User: What is the target, and where does the nanobody sit on it?

Target: MDLSKEGKMNELDAIQASLASFTKRLDEVSNDRFNELRKCSFFDPIPSEWLKPVAEHSQIRTFSAGDRLTEEGDDMDAFYVILFGTATVYYSKKVVGTIRSGECIGEGMFFANENISRSATVIADGQLISAEIRKSGIDMLSGEAKAYMDKALLLALFKKLQGANRKIEELLR

Starting nanobody: QVQLQESGGGLVQAGGSLRLSCAASGSISSTYIMTWYRQAPGKQREWVATMYSDGRKDYASSVEGRFTLSRDNAKNTVYLQMNSLKPEDTAVYYCNLKQDLASYWGQGTQVTVSS

This is the structural model for those sequences.
Amino acid sequence: MDLSKEGKMNELDAIQASLASFTKRLDEVSNDRFNELRKCSFFDPIPSEWLKPVAEHSQIRTFSAGDRLTEEGDDMDAFYVILFGTATVYYSKKVVGTIRSGECIGEGMFFANENISRSATVIADGQLISAEIRKSGIDMLSGEAKAYMDKALLLALFKKLQGANRKIEELLR
Amino acid sequence: QVQLQESGGGLVQAGGSLRLSCAASGSISSTYIMTWYRQAPGKQREWVATMYSDGRKDYASSVEGRFTLSRDNAKNTVYLQMNSLKPEDTAVYYCNLKQDLASYWGQGTQVTVSS
């Protein structure tokens, strides 16, 4: 029996075991992201099969009070969905609104080529957790996953519009 | 510089009512928001309701229909009328003002709802 070959086989087994362990941890991290997104109402329209690749192309971000999620003037190359907490939105240093869990920030990323929106300064009110999804991650999605993301975004924007209309009605009374 | 003073907390039986006040003094911008938060022991601070300087109001779903915001612009004071109180409304209630990228906090007022 060749000891050189036996030592090589043992090294290969150790490398394979390390790779298997590493792959398992990556799967566990990806599953954790999926579970966090599944809890959030923004993603309700996306079936779990198509939410998995969205989660794989997202990053969970955590923020403390006073942290800036975005700043006015920033490039719009990331989209954020609030999983927990609230934030305050500013344009030209003036408060224009608030954002809470299930709502999104940076939807202008989807319209950057249209030159019709600008980044706001968005500041966490306290502990805040978001899903960050970059344009490059959206571009990696299959057509079906992307279509469901578009549906989720459209529903979120429709809810924002309905809310704004109700507030206008209250002010006009 | 802005200072906030809360008042109106106390002990009340379930189904009762309380009115909280948040008086702001100092340099108040024409554009601001005043927000009520609450924090029960062992829990994270929770958003309750927001009053915009332009008069818009927004409420957490857990209090909508039971809590009502109002204000007195002459006194720079926002009120939170809390009706149909439940034991789960028991918390320290904090007033917050945000303007010009700055955030100001009151010291909180205790609301206790007994069953």
């Amino acid at each position: 029996m060749d000891l050189s070959k036996e030592g090589k086989m043992n090294e290969l087994d150790a490398i394979q075991a390390s790779l298997a362990s590493f792959t398992k941890r990556l799967d566990e991290v990806s599953n954790d992201r999926f579970n966090e997104l599944r809890k959030c109402s923004f993603f309700d329209p996306i079936p779990s099969e198509w939410l998995k690749p969205v989660a794989e192309h997202s990053q969970i971000r955590t923020f403390s009070a006073g942290d800036r999620l975005t700043e006015e003037g920033d490039d719009m190359d990331a989209f954020y969905v609030i999983l927990f907490g609230t934030a305050t939105v500013y344009y030209s240093k003036k408060v224009v609104g608030t954002i809470r869990s299930g709502e999104c920030i940076g939807e202008g990323m989807f319209f950057a080529n249209e030159n019709i929106s600008r980044s706001a300064t968005v500041i966490a009110d306290g502990q805040l957790i978001s899903a960050e999804i970059r344009k490059s991650g959206i571009d990696m999605l299959s057509g079906e996953a992307k279509a469901y993301m578009d549906k989720a975004l459209l529903l979120a924007l429709f809810k924002k519009l309905q809310g704004a209309n109700r507030k206008i009605e209250e002010l006009l009374r | 510089q802005v200072q906030l003073q809360e008042s109106g907390g106390g002990l009340v039986q379930a189904g009762g009512s309380l009115r909280l006040s948040c008086a702001a003094s100092g340099s108040i911008s024409s554009t601001y928001i005043m927000t009520w938060y609450r924090q029960a022991p062992g829990k994270q601070r929770e958003w309750v309701a927001t009053m915009y300087s332009d008069g818009r109001k927004d409420y957490a779903s857990s209090v909508e229909g039971r809590f009502t915001l109002s204000r007195d612009n002459a006194k720079n004071t926002v009120y939170l009328q809390m009706n149909s109180l439940k034991p789960e409304d028991t918390a320290v209630y904090y007033c917050n003002l945000k303007q010009d990228l700055a955030s100001y906090w009151g010291q909180g007022t205790q609301v206790t709802v007994s069953s």

Reply: It is a cyclic nucleotide-binding domain-containing protein from Pseudomonadota, possibly just one domain of it. The site covers strands and loops around target Y90, V95 and R100, plus a helix carrying K167, E170 and L171. All structures and effects here are computed, not measured, with each outcome resting on a model's rating of the interface. Both chains are numbered sequentially, without an antibody scheme, and mutations are always in the binder.

User: What happens with Y to E at position 52 and D to E at position 100?

Reply: Computed binding goes up. In CDR2, E52 keeps the tyrosine's hydrogen bonds to target T98, gives up packing on G97 and adds a salt bridge to R100. In CDR3, E100 loses the aspartate's salt bridge to target K94. The pose also shifts, so credit is hard to assign. This mutant becomes the best design so far.

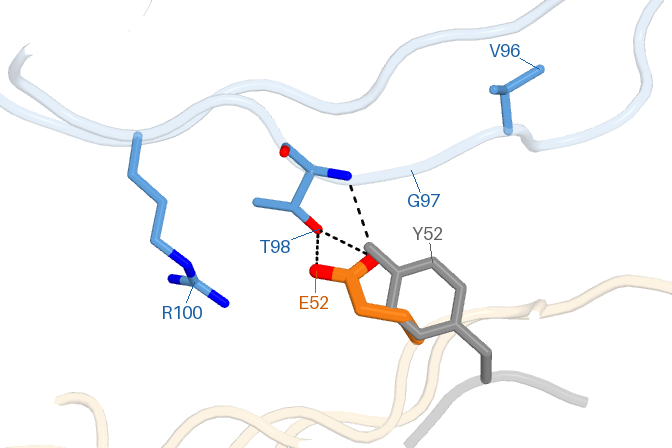
Y to E at position 52 near target G97, T98 and R100, with the old side chain gray, the new one orange and target residues blue. These views use one predicted model apiece and draw its polar contacts as dashes; the discussion ignores those that don't recur across predictions.

User: Building on that, T to N at position 31 and R to Y at position 56?

Reply: Computed binding is about unchanged. In CDR1, N31 turns a faint contact into packing on target K94 and V95, with a hydrogen bond to the V95 backbone. Y56, in CDR2, lies against target K167 as the arginine did. The pose shifts and binder E52 loses its hydrogen bonds to T98, perhaps offsetting the gains. Neither mutation is kept.

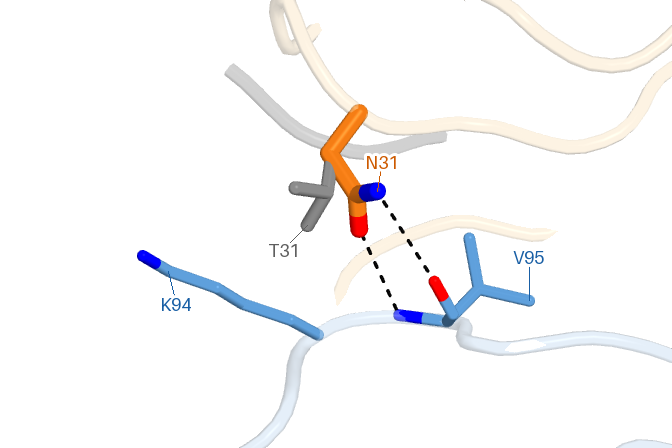
T to N at position 31, beside target K94 and V95.

User: T to N at position 31, E to Y at position 52 and L to Y at position 101?

Reply: This mutant outperforms the best design so far in silico. N31 again bonds to the target's V95 backbone, while Y52 trades the R100 salt bridge for packing on G97. In CDR3, Y101 keeps the leucine's contacts with target Y90, K93, T121 and I123 and adds a hydrogen bond to the K93 backbone. Tyrosine offers both a broad ring and a hydroxyl, which plausibly suits this patch, though no mutation is isolated. All three carry forward.

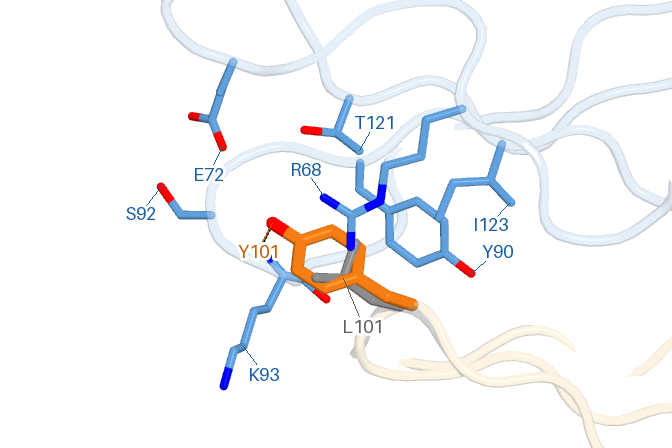
L to Y at position 101, among target Y90, K93, T121 and I123.

User: K to R at position 98 and Y to G at position 101?

Reply: Computed binding goes down sharply, and the model cannot place the binder reliably. Binder K98 had packed on target T88 and formed a salt bridge with D125. Arginine keeps that charge, whereas glycine removes the whole ring at 101, making it the likelier culprit. Both are dropped.

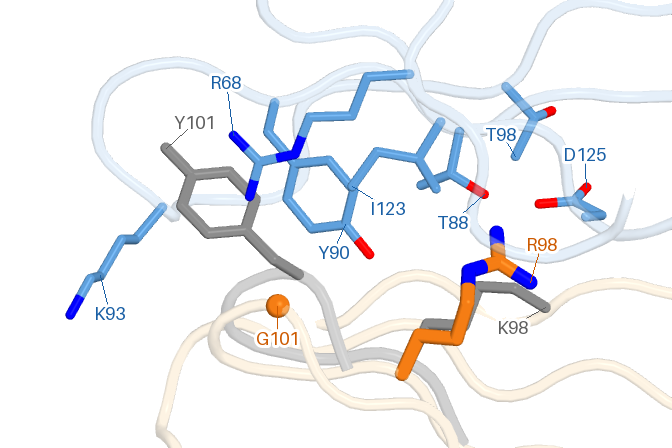
K to R at position 98 and Y to G at position 101, overlaid on the earlier pose near target T88, Y90 and D125.

User: K to E at position 57 and D to E at position 58?

Reply: The mutant performs about the same in silico. Position 57 goes from grazing target K167 to having no steady contact. The longer E58 hydrogen-bonds to target T98 and forms a salt bridge with R100, both of which the aspartate only brushed. These CDR2 contacts bring no net gain, and the mutant is set aside.

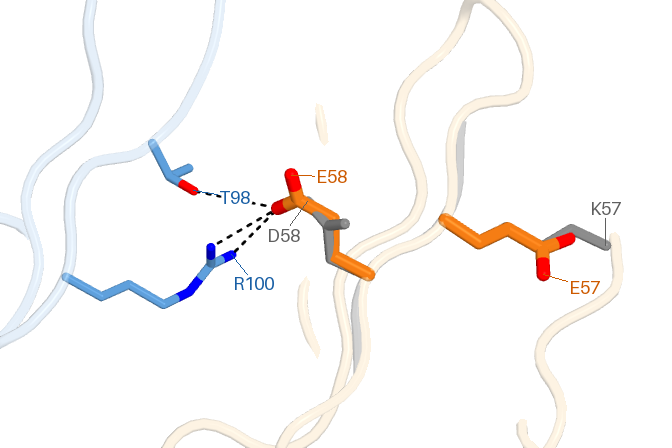
D to E at position 58 and K to E at position 57 near target T98 and R100, with the old binder overlaid on the new pose.

User: D to E at position 54 and R to Y at position 56?

Reply: Computed binding goes up. E54 reaches far enough to pack on target L171. R56 had bonded to the target's V96 backbone but held its positive charge near K167, while neutral Y56 rests against K167 and E170. Easing that repulsion may help, although Y56 brought no net gain alongside N31 earlier. This is now the best design so far.

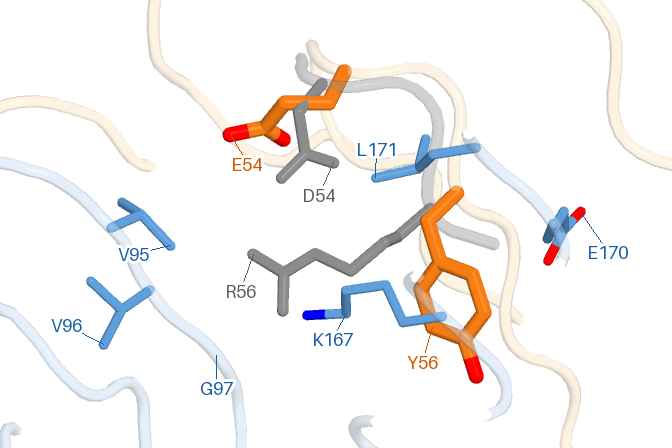
R to Y at position 56 and D to E at position 54, near target K167, E170 and L171.

User: N to Q at position 31 and G to F at position 55?

Reply: It underperforms badly in silico, with no dependable pose. Glutamine may be too long to reproduce N31's bond to the target's V95 backbone. Alternatively, phenylalanine may crowd CDR2, where glycine just skimmed target E170 and L171. Neither stays.

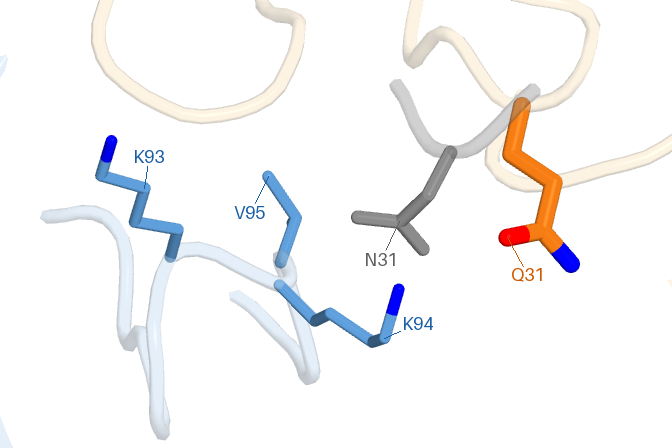
N to Q at position 31, overlaid on the earlier pose by target K94 and V95.

User: K to H at position 57 and E to Y at position 100?

Reply: Computed binding goes down steeply, so the mutant is discarded. Before and after, position 57 only grazes target E170, and position 100 only grazes Y90 and K93. The contacts do not explain this drop.

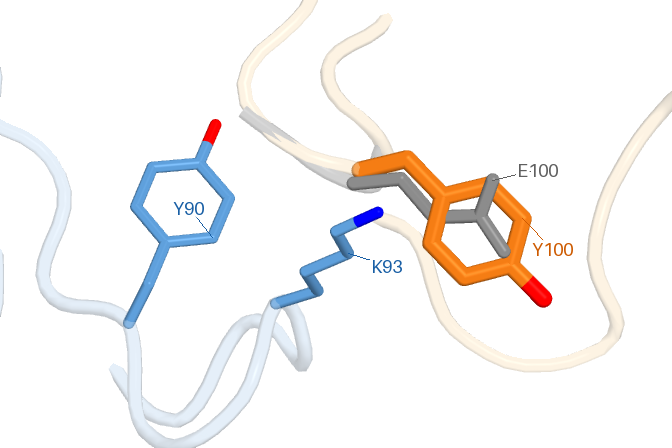
E to Y at position 100, near target Y90 and K93.

User: Y to G at position 52 and Y to N at position 101?

Reply: The mutant underperforms by a wide margin in silico and is not kept. No trustworthy pose emerges. One ring had covered target G97 and the other the patch around Y90, so the smaller replacements probably weaken two anchors at once.

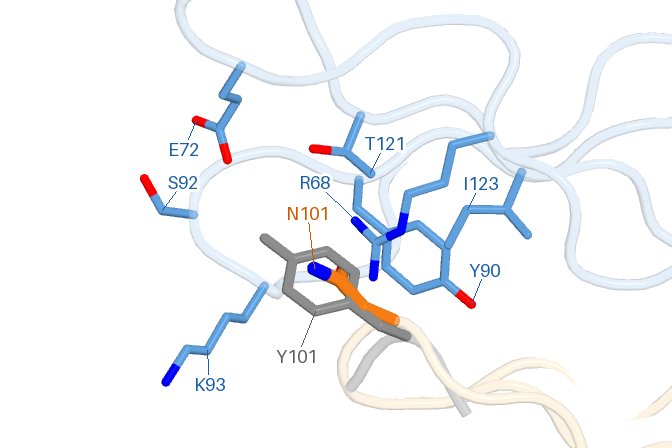
Y to N at position 101, with target Y90, K93, T121 and I123.

User: N to L at position 31 and Y to N at position 101?

Reply: Down goes computed binding, again by a lot, and the placement is uncertain. Leucine's side chain cannot hydrogen-bond to target V95, and asparagine offers little surface for Y90 and I123. Either could be responsible, and neither is retained.

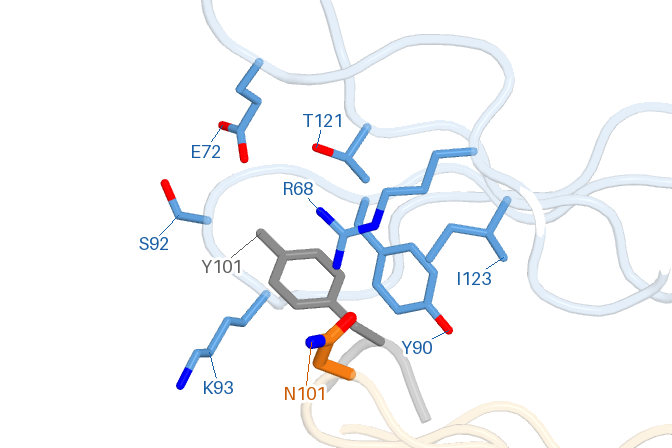
Y to N at position 101, overlaid on the earlier pose near target Y90 and I123.

User: K to P at position 57, E to N at position 100 and Y to G at position 101?

Reply: Computed binding goes far down, without a credible pose. Binder K57 and E100 had hardly engaged the target, so losing the ring against Y90 is the obvious suspect, though proline could also distort CDR2. The best design so far stands.

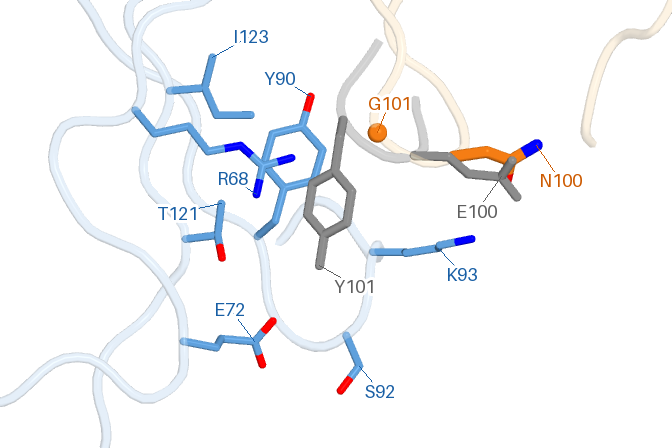
Y to G at position 101 and E to N at position 100, overlaid on the earlier pose near target Y90 and K93.

User: N to G at position 31 and Y to V at position 101?

Reply: This pair underperforms heavily in silico and is dropped. G31 bonds to target V95 backbone to backbone but loses the packing on K94. V101 still meets target Y90, K93 and I123, yet misses T121 and the K93 backbone bond. That suggests a small hydrophobic side chain is not enough here, though glycine may share the blame.

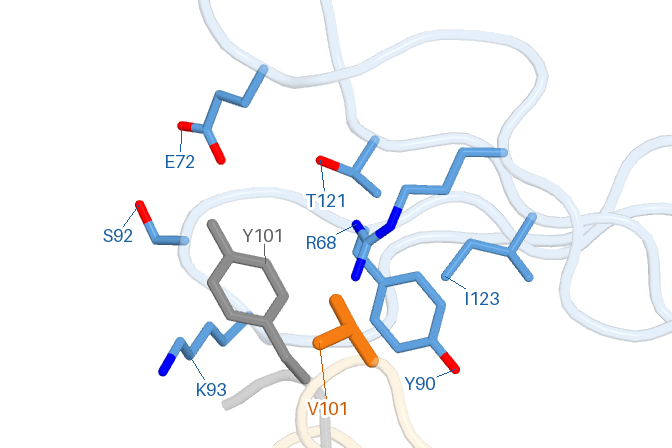
Y to V at position 101, facing target Y90, K93, T121 and I123.

User: N to S at position 31, D to Y at position 58 and Y to K at position 101?

Reply: There is a large fall in computed binding, and the pose is unresolved. Serine shortens the reach toward target V95, and tyrosine removes the salt bridge that D58 makes with target R100 in the best design so far. Lysine would bring like charge near target K93. Any of these could hurt, and none is kept.

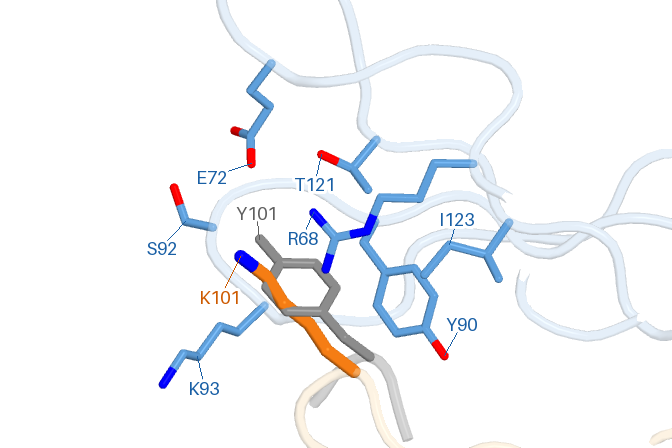
Y to K at position 101, overlaid on the earlier pose near target Y90 and K93.

User: Y to I at position 52 and Y to L at position 56?

Reply: In silico, it underperforms severely and yields no reliable pose. Y52 had packed on target G97 and bonded to the T98 backbone, while Y56 lay against K167 and E170. Both replacements lack flat rings and hydrogen-bonding groups, which may matter here. The tyrosines stay.

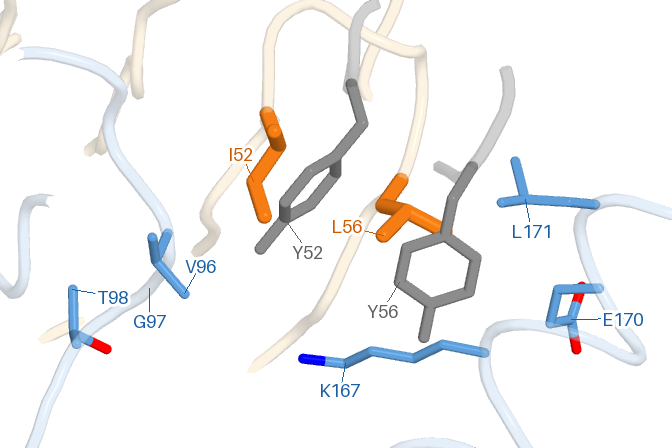
Y to L at position 56 and Y to I at position 52, near target G97, T98, K167 and E170.

User: Y to L at position 56 and E to Y at position 100?

Reply: Computed binding goes down, though less drastically. L56 keeps the contacts with target K167 and E170 and adds L171, while Y100 remains peripheral, so contacts do not account for the loss. Since a pose survives with L56, isoleucine at 52 probably contributed to the previous collapse. This mutant is also left behind.

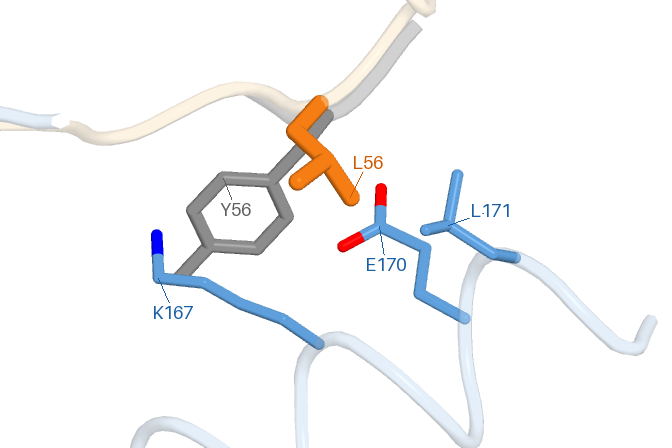
Y to L at position 56, beside target K167, E170 and L171.

User: Y to T at position 52 and Y to G at position 101?

Reply: It greatly underperforms in silico, with no convincing placement. Threonine has a hydroxyl but may be too short to reach the target's T98 backbone, and glycine leaves nothing to pack against Y90. Neither is adopted.

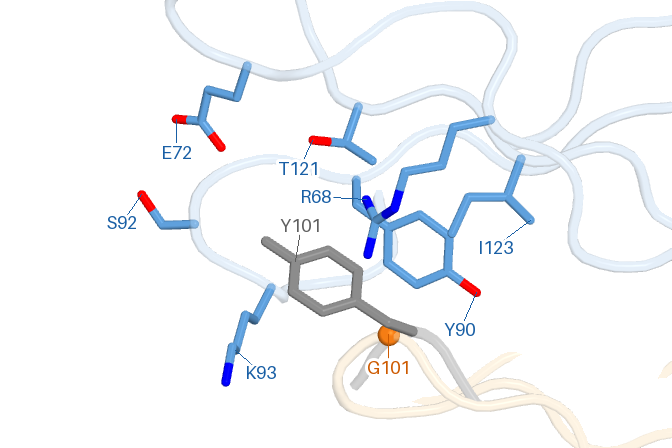
Y to G at position 101, near target Y90, K93, T121 and I123.

User: Which design is best overall?

Reply: The mutant that introduced E54 and Y56, which also carries N31, E100 and Y101. It far outperforms the starting nanobody in silico, although its predicted interface is only moderately confident.

Final nanobody: QVQLQESGGGLVQAGGSLRLSCAASGSISSNYIMTWYRQAPGKQREWVATMYSEGYKDYASSVEGRFTLSRDNAKNTVYLQMNSLKPEDTAVYYCNLKQEYASYWGQGTQVTVSS

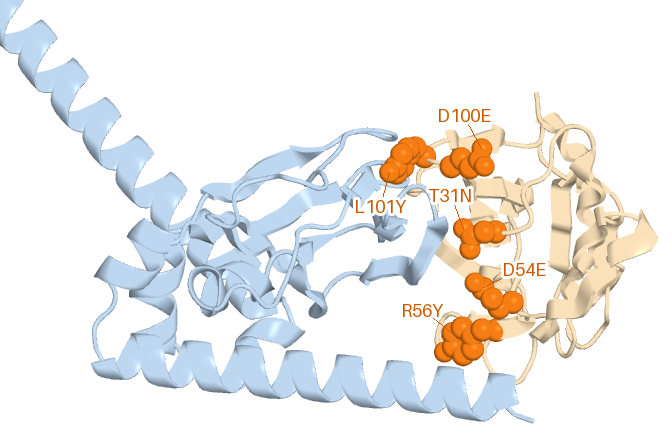
The final complex, target pale blue and binder pale orange, with side chains that differ from the start as orange spheres.

User: What does this target want from a binder?

Reply: The predictions favor tyrosine at binder position 101, covering target Y90, T121 and I123 and bonding to the K93 backbone. They favor asparagine at 31 for the V95 backbone, and a side chain at 52 that can hydrogen-bond to T98, as tyrosine and glutamate can. Against the target helix, they prefer E54 together with Y56.

Binder D58 and K98 supply complementary charges for target R100 and D125, and glutamate also seems tolerated at 58. In the framework, Y37 bonds to target D125, Q44 packs on F84 and W47 on R100, all untested by mutation.

The predictions argue against small or positively charged residues at 101, glycine, threonine or isoleucine at 52, and tyrosine at 100, with phenylalanine at 55 also suspect. Every mutant changes several positions, so each preference is an inference.